Biochemist: The target is a DUF2384 domain-containing protein from Roseomonas.

Target sequence: MTRAVPDARSLDDLGPLADRLLAELPALFLRQHPTVLIGSLDGGACWRDEGDIDAVEHEGVEYVPAFQLRDGRPHPTIRAVLAAFPPELTAWDRAYWFVSSEPGLGGRRPCEALDDVEALVASARQAGAEIIAKRHQTKRNLDLHAQAGRLNRASLQ

Starting minibinder: MSEEKREVVEMFQKILDLVKRNNLEEARRRFQETAETHPHPEVRKLAEALISLPKEAIIFILEEVLEAFQ

Backbone model:
């Protein structure tokens, strides 16, 4: 489909556009990656509660990303990997990690490397810690810039 | 397209190329620098939102932004 030339877009549109696109990430995941409804799995809620699988929630519905299942049962690597994540990560953080290439896995997605449990556990532990640290560092850096701006304005008064 | 808009588009395209080549450390460094120093507040806001996202989410957002500004 040929798109009309969007000559009206300005840089002022970036923030609202980014906010909208961030909110679309769950729906995008569900369109691009196979999932099953948790209720379609015999014992699925028990597996989630015991940490054998992870479920993501969108608009009141729980989905289980299908890469976690072998012959309708949890792949045993999933429990070990889920236990390795810092508890601060959300289920959506973990789901997106599983489907994103990781440098420490030779560019493979974690969901493609489930037979290498030790590499995945190490990668999940490290990547989870790095995500949390970056979120904290970004807030701290923004606070420091705001403080510096206030000091500069005060010195001009 | 204004010169300022062209420069921003080119910057994010280069960062997107880094992400696609799995050079996430450098891509995130550039997002952080942009979030802290870029003169346009909405460019800073976009960069800040992307710093800690996984690769696939970064690619989705940047491809949609760049398509919208083509």
């Amino acid at each position: 489909m040929t798109r009309a030339v969007p000559d009206a877009r300005s840089l002022d549109d970036l923030g609202p556009l980014a906010d909208r696109l961030l909110a679309e990430l769950p729906a995008l995941f569900l369109r691009q990656h196979p999932t099953v409804l948790i209720g379609s799995l015999d014992g699925g809620a028990c597996w989630r509660d015991e940490g054998d699988i992870d479920a993501v929630e969108h608009e009141g519905v729980e989905y289980v990303p299908a890469f976690q299942l072998r012959d309708g049962r949890p792949h045993p690597t999933i429990r070990a990997v889920l236990a390795a994540f810092p508890p601060e990560l959300t289920a959506w953080d973990r789901a997106y990690w599983f489907v994103s290439s990781e440098p420490g896995l030779g560019g493979r997605r974690p969901c493609e490397a489930l037979d290498d449990v030790e590499a995945l556990v190490a990668s999940a532990r490290q990547a989870g810690a790095e995500i949390i640290a970056k979120r904290h560092q970004t807030k701290r850096n923004l606070d420091l810039h705001a403080q510096a701006g206030r000091l500069n304005r005060a010195s001009l008064q | 397209m204004s010169e300022e808009k062209r420069e921003v588009v080119e910057m994010f395209q280069k960062i997107l190329d880094l992400v696609k080549r799995n050079n996430l450390e450098e891509a995130r460094r550039r997002f952080q620098e942009t979030a802290e120093t870029h003169p346009h507040p909405e460019v800073r806001k976009l960069a800040e939102a992307l710093i800690s996202l996984p690769k696939e989410a970064i690619i989705f957002i940047l491809e949609e932004v760049l398509e919208a500004f083509q």

Structural biologist: All structures and effects discussed here come from computer predictions, not measurements.

Biochemist: What does p.Glu48Gly/p.Ile51Ala do in the binder's third helix?

Structural biologist: The predicted effect is positive, and this becomes the best design so far. Glu48 lay against target Thr138 and Leu142, whereas Gly48 makes a backbone hydrogen bond to Thr138. Ala51 only grazes target Lys134, where Ile51 rested. New contacts appear with target Trp97, Pro103 and Ile131, so smaller side chains may let the binder settle closer, though neither substitution can be credited alone.

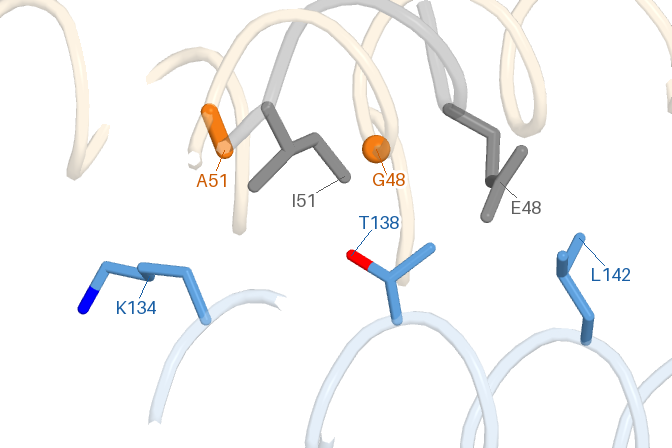
p.Glu48Gly/p.Ile51Ala beside target Lys134, Thr138 and Leu142, with old side chains gray, new ones orange and target residues blue. Throughout, dashed lines are the polar contacts of just the one model drawn; only those that persist from model to model count as bonds in the text.

Biochemist: With both carried forward, what about p.Phe69Met, late in the fourth helix?

Structural biologist: The calculation is indifferent, so Phe69 stays. Its ring spans target Arg9, Ser10, Leu11 and Leu14, while methionine retains only Leu14. Small gains elsewhere may compensate.

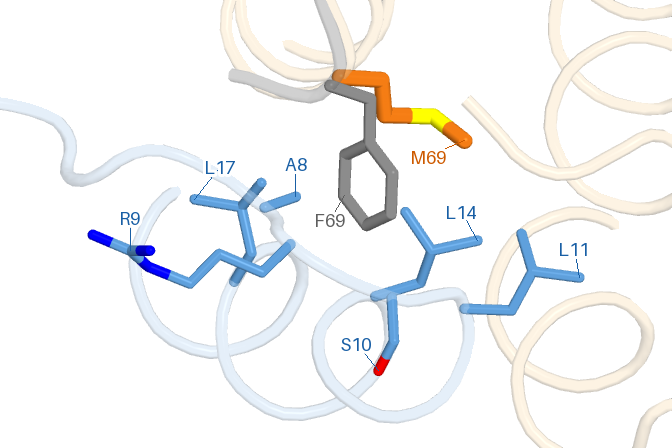
p.Phe69Met near target Arg9, Ser10, Leu11 and Leu14.

Biochemist: And p.Gln32His/p.Glu56Val, in the second and fourth helices?

Structural biologist: That variant is expected to hurt and is dropped. Binder position 32 trades target Gln137 for Lys134. Val56 still touches target Tyr96 and Ser100, but lacks the glutamate's hydrogen bond to His33 and its backbone bond to Ser100. Contacts with target Trp97, Ser101 and Asn141 also disappear, and the cost could come from either substitution.

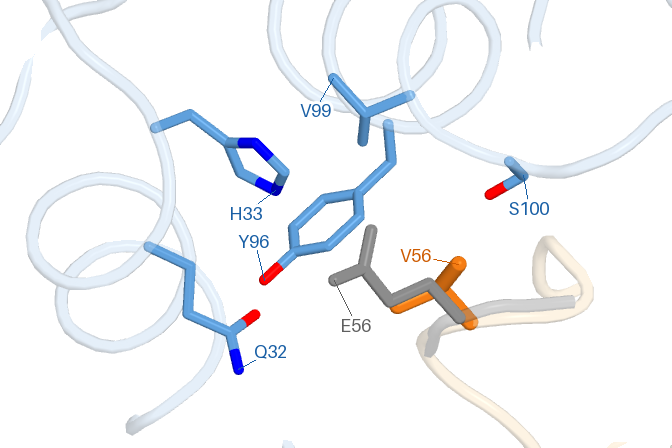
p.Glu56Val among target His33, Tyr96 and Ser100.

Biochemist: How does p.Glu42Pro/p.Phe69Ile fare?

Structural biologist: Its predicted effect is neutral, and it is not kept. Early in the binder's third helix, Pro42 gives up a hydrogen bond to the backbone of target Gly15, keeps Asp12 and adds Leu11. Ile69 touches target Ala8 instead of the phenylalanine's partners. Neither original side chain looks essential.

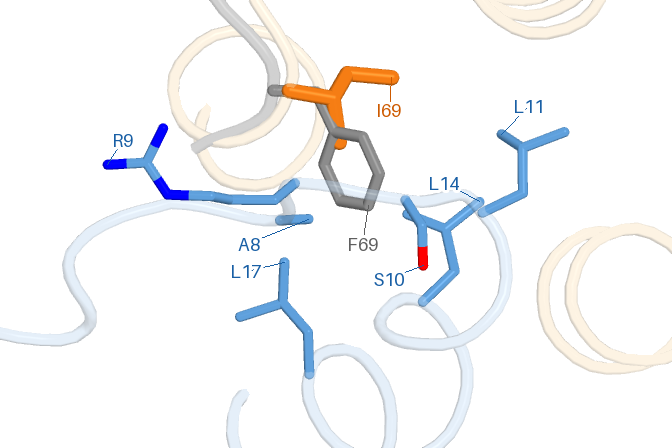
p.Phe69Ile near target Ala8, Arg9, Leu11 and Leu14.

Biochemist: What happens with p.Ile61Glu in the fourth helix?

Structural biologist: It is strongly disfavored by the calculation and is discarded. Ile61 sits against target Leu21 and Leu22. Glutamate reaches both, plus Ala18, but brings a charge into a nonpolar patch with no partner to offset the loss of surrounding water. That is the likely cost, and contacts with target Trp97 and Ile131 go too. Touching more residues is little use if the chemistry is mismatched.

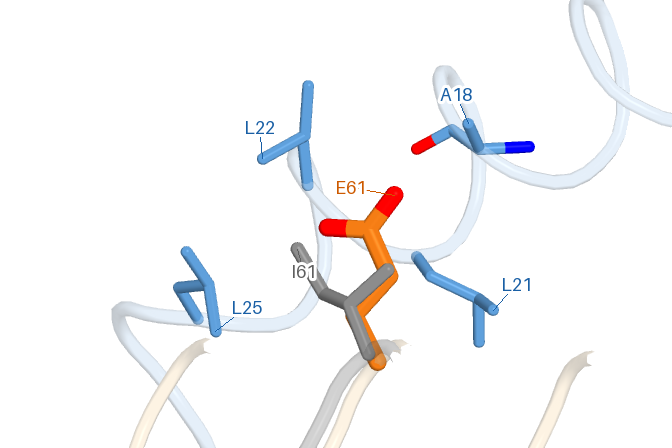
p.Ile61Glu against target Ala18, Leu21 and Leu22.

Biochemist: What about the tyrosines of p.Lys5Tyr/p.Glu42Tyr?

Structural biologist: The predicted effect is negative, so neither stays. In the binder's first helix, Lys5 touched target Leu11 and hydrogen-bonded to the Arg9 backbone; Tyr5 bonds to the Ala8 backbone instead. Tyr42 lies along target Asp12, Leu14 and Gly15 but loses the hydrogen bond to Gly15, while binder His40 no longer nestles against Asp12. One or both rings may be too bulky here.

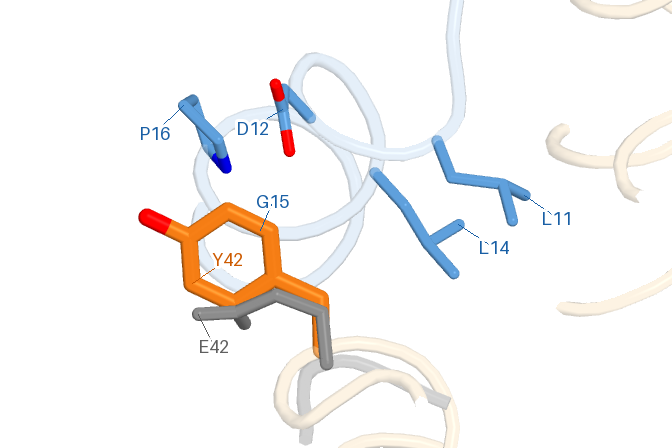
p.Glu42Tyr alongside target Asp12, Leu14 and Gly15.

Biochemist: And p.Lys55Ala, at the start of the fourth helix?

Structural biologist: This is expected to help, and it becomes the best design so far. Lys55 leaned on target Ser101, while alanine only brushes Ser100 and Ser101. Binder Glu56 now fits against Ser100, although contacts with target Arg135 and Leu22 are lost. Perhaps a short side chain suits this loop better than a long, flexible one, but the contacts alone do not settle it.

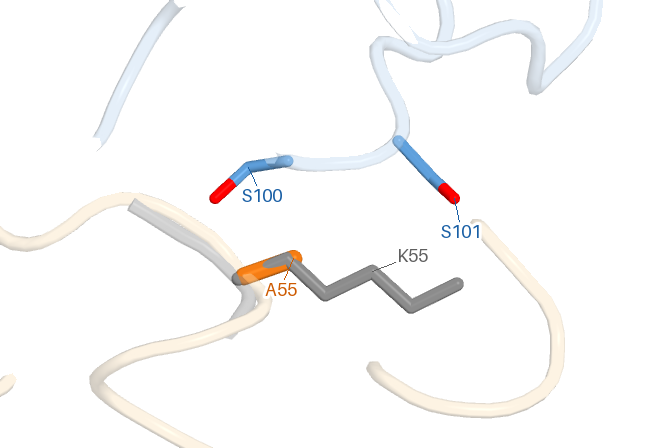
p.Lys55Ala facing target Ser100 and Ser101.

Biochemist: Starting from there, what does p.Asn22Trp/p.Ala55Gln do?

Structural biologist: The calculation disfavors it, so Asn22 and Ala55 remain. In a binder loop, Trp22 leaves target Pro103, the asparagine's partner, for Ser101 and Gly107. Gln55 adds hydrogen bonds to Ser101, yet binder Pro54 loses target Trp97 and binder Glu56 fits less closely against Ser100. This is consistent with crowding at the target loop, though either substitution could be responsible.

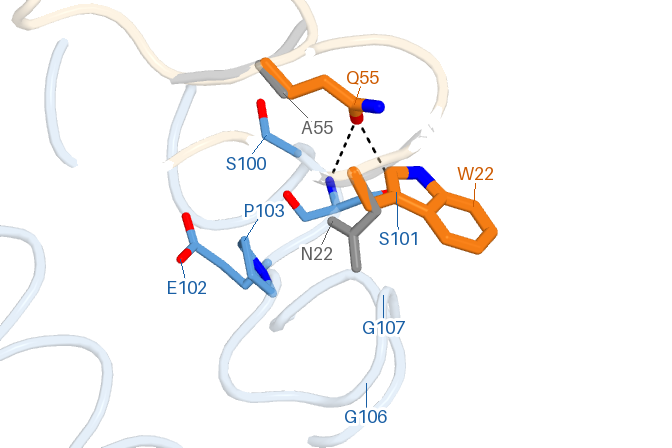
p.Asn22Trp/p.Ala55Gln around target Ser101, Pro103 and Gly107.

Biochemist: How about p.His40Trp/p.Glu56Ser?

Structural biologist: It is expected to hurt and is set aside. In the loop before the binder's third helix, Trp40 keeps target Leu11 but loses the histidine's hydrogen bond to Asp12, and binder Glu4 and Val43 slip off Leu11. Ser56 hydrogen-bonds to target Ser100 but forfeits His33, Tyr96 and a salt bridge to Arg109. Both sites give something up, so the cause is ambiguous.

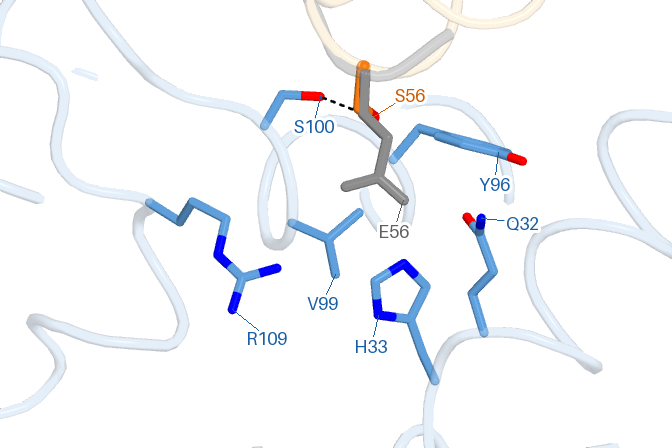
p.Glu56Ser among target His33, Tyr96, Ser100 and Arg109.

Biochemist: What is the effect of p.Phe60Gln/p.Phe69Met?

Structural biologist: No real change is predicted, and the variant is not adopted. Phe60, in the fourth helix, covers target Leu21, Leu25 and Leu28; glutamine keeps only Leu28. Met69 again holds only target Leu14. New hydrogen bonds from binder Ser52 to target Arg135 may offset the thinner nonpolar contact.

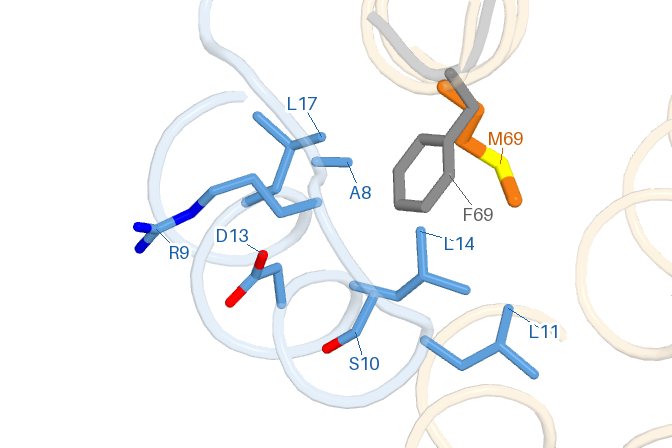
p.Phe69Met near target Arg9, Leu11, Leu14 and Leu17.

Biochemist: And p.Val8Ala/p.Glu64Met, in the first and fourth helices?

Structural biologist: The calculation has no preference, so the originals stay. Binder position 8 still meets target Leu11, and position 64 still meets target Leu21. Removing this charge, with valine trimmed alongside, brings no evident gain, perhaps because Glu64 lies at the rim of the leucine patch.

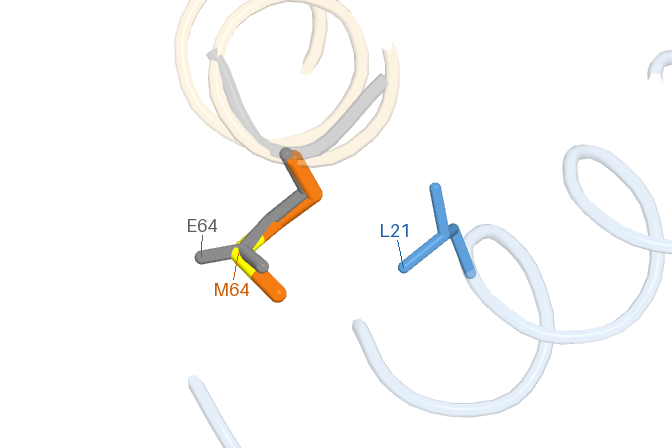
p.Glu64Met next to target Leu21.

Biochemist: What does p.Glu4Pro/p.Lys5Ala do in the first helix?

Structural biologist: It is expected neither to help nor to hurt, and is not retained. Pro4 largely withdraws from target Leu11, which Ala5 now touches. The lysine's salt bridge to target Asp7 and hydrogen bond to the Arg9 backbone vanish, suggesting that these polar links contribute little.

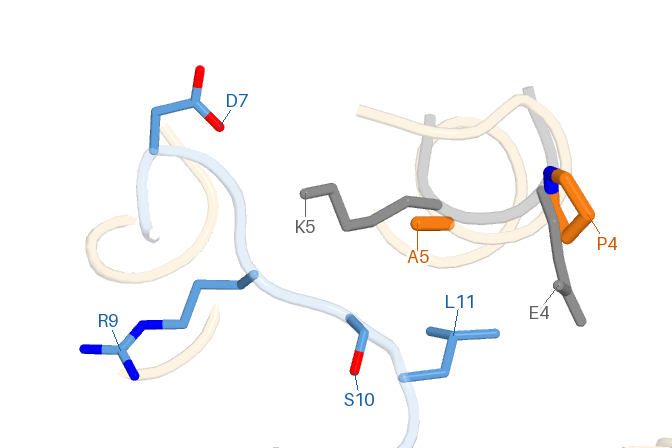
p.Glu4Pro/p.Lys5Ala near target Asp7, Arg9 and Leu11.

Biochemist: How does p.Glu42Gln/p.Glu56Leu compare?

Structural biologist: The predicted effect is negligible, leaving the best design so far unchanged. Gln42 reproduces the glutamate's contacts with target Asp12 and Gly15. Leu56 loses target His33 and Arg109, but keeps Tyr96 and the backbone hydrogen bond to Ser100. The valine and serine variants each lacked one of those last two features, so that combination may matter more than charge, although all three had accompanying substitutions.

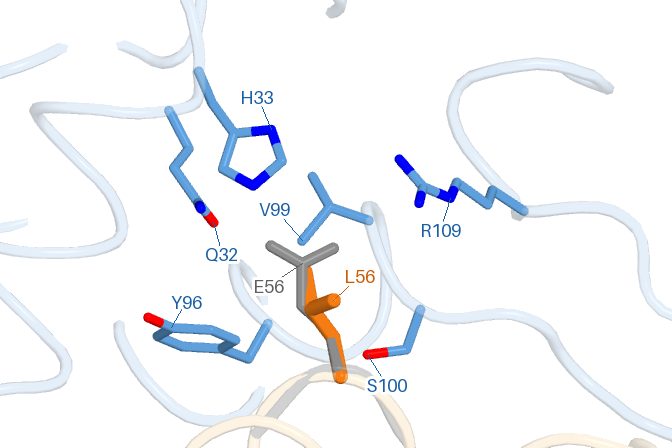
p.Glu56Leu among target His33, Tyr96, Ser100 and Arg109.

Biochemist: What about p.Gln32Ser/p.His40Asn?

Structural biologist: It comes out about even in the calculation and is not carried forward. Binder Ser32 hydrogen-bonds to target Lys134, replacing the glutamine's contact with Lys134 and Gln137. Asn40 keeps target Leu11 and loses Asp12. That hydrogen bond thus seems dispensable, and its loss alone is unlikely to explain the earlier Trp40 variant.

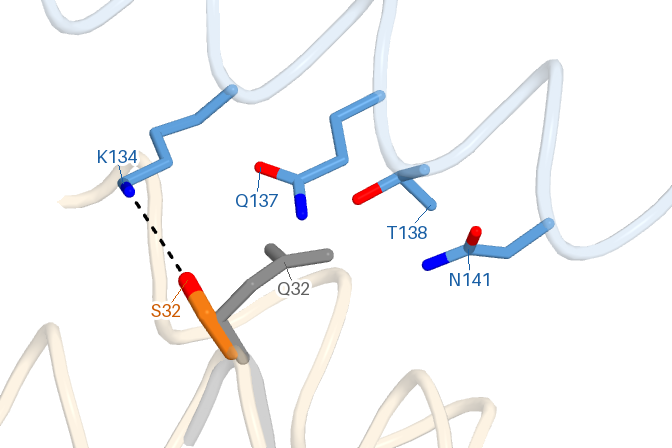
p.Gln32Ser near target Lys134 and Gln137.

Biochemist: And p.Leu24Glu/p.Pro54Tyr?

Structural biologist: The net predicted effect is neutral, so neither is kept. Glu24, in the binder's second helix, still touches target Pro103 but brings a like charge near Glu102. Tyr54, in the loop before the fourth helix, retains target Tyr96 and Trp97, adds Ile131 and Ala127, and hydrogen-bonds to the Ala127 backbone. Repulsion and added contact may cancel, or both may be minor.

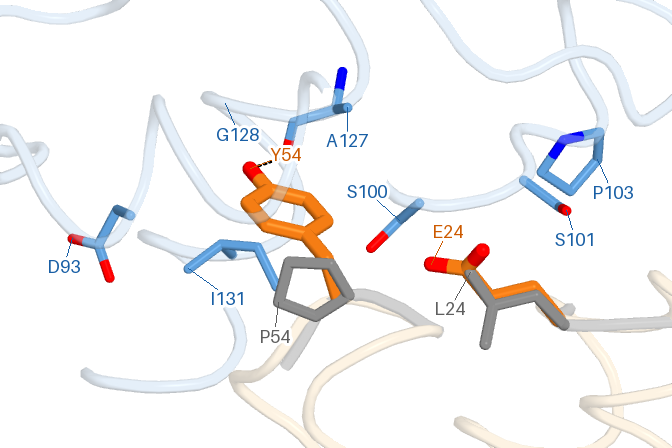
p.Leu24Glu/p.Pro54Tyr near target Pro103, Ala127 and Ile131.

Biochemist: What happens with p.Ser52Ile/p.Ala68Asp?

Structural biologist: The predicted effect is strongly negative, and the variant is dropped. Ile52, ending the third helix, meets target Lys134 and Arg135 instead of Ile131, and binder Gly48 loses its backbone hydrogen bond to Thr138. In the fourth helix, Ala68 only skimmed target Arg9 and Leu17; Asp68 gains a salt bridge to Arg9 but presses a charge against Leu17. Isoleucine may wedge the helices apart, aspartate may be poorly placed, or both.

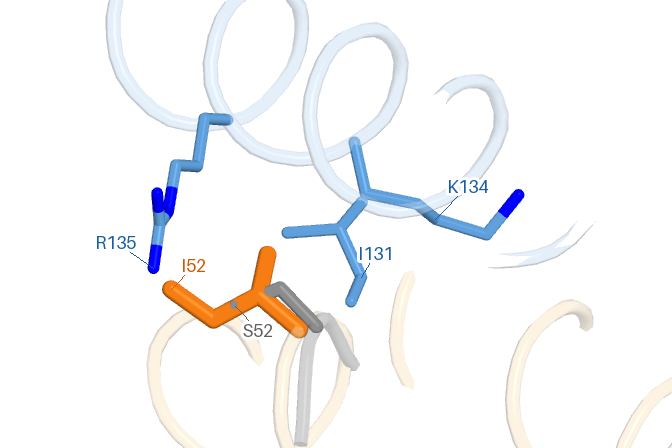
p.Ser52Ile against target Ile131, Lys134 and Arg135.

Biochemist: Which design is best overall?

Structural biologist: The one carrying p.Glu48Gly/p.Ile51Ala/p.Lys55Ala. The calculation strongly favors it over the start, and its interface is confidently predicted.

Final sequence: MSEEKREVVEMFQKILDLVKRNNLEEARRRFQETAETHPHPEVRKLAGALASLPAEAIIFILEEVLEAFQ

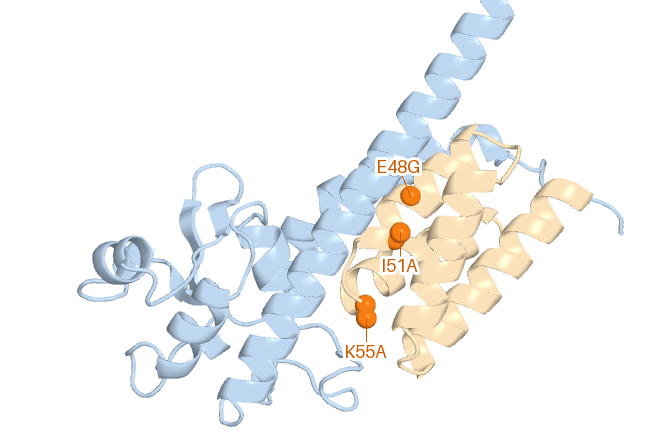
The final complex, with the target pale blue, the binder pale orange and side chains that differ from the start as orange spheres.

Biochemist: So what does this target want from a binder?

Structural biologist: The predictions favor a nonpolar fourth-helix face, with binder Ala57, Phe60, Ile61 and Val65 along target Leu17, Leu21, Leu22, Leu25 and Leu28. Position 61 gives the clearest lesson: keep it hydrophobic and avoid charge.

They also favor small side chains where the binder approaches closely: Gly48, Ala51 and Ser52 along the target helix bearing Ile131 and Thr138, and Ala55 beside target Ser100 and Ser101. Binder Pro54 meets target Tyr96 and Trp97, while position 56 seems best served by glutamate or leucine, which reach Tyr96 and preserve the backbone bond to Ser100.

Around target Leu11, binder positions 4, 5, 8, 40, 42 and 69 accept some variety. Bulky aromatics at 5, 22, 40 or 42 deserve caution, as do isoleucine at 52 and aspartate at 68, though each appears only in a paired substitution. Overall, the predictions favor close fit and matching chemistry over extra hydrogen bonds or salt bridges.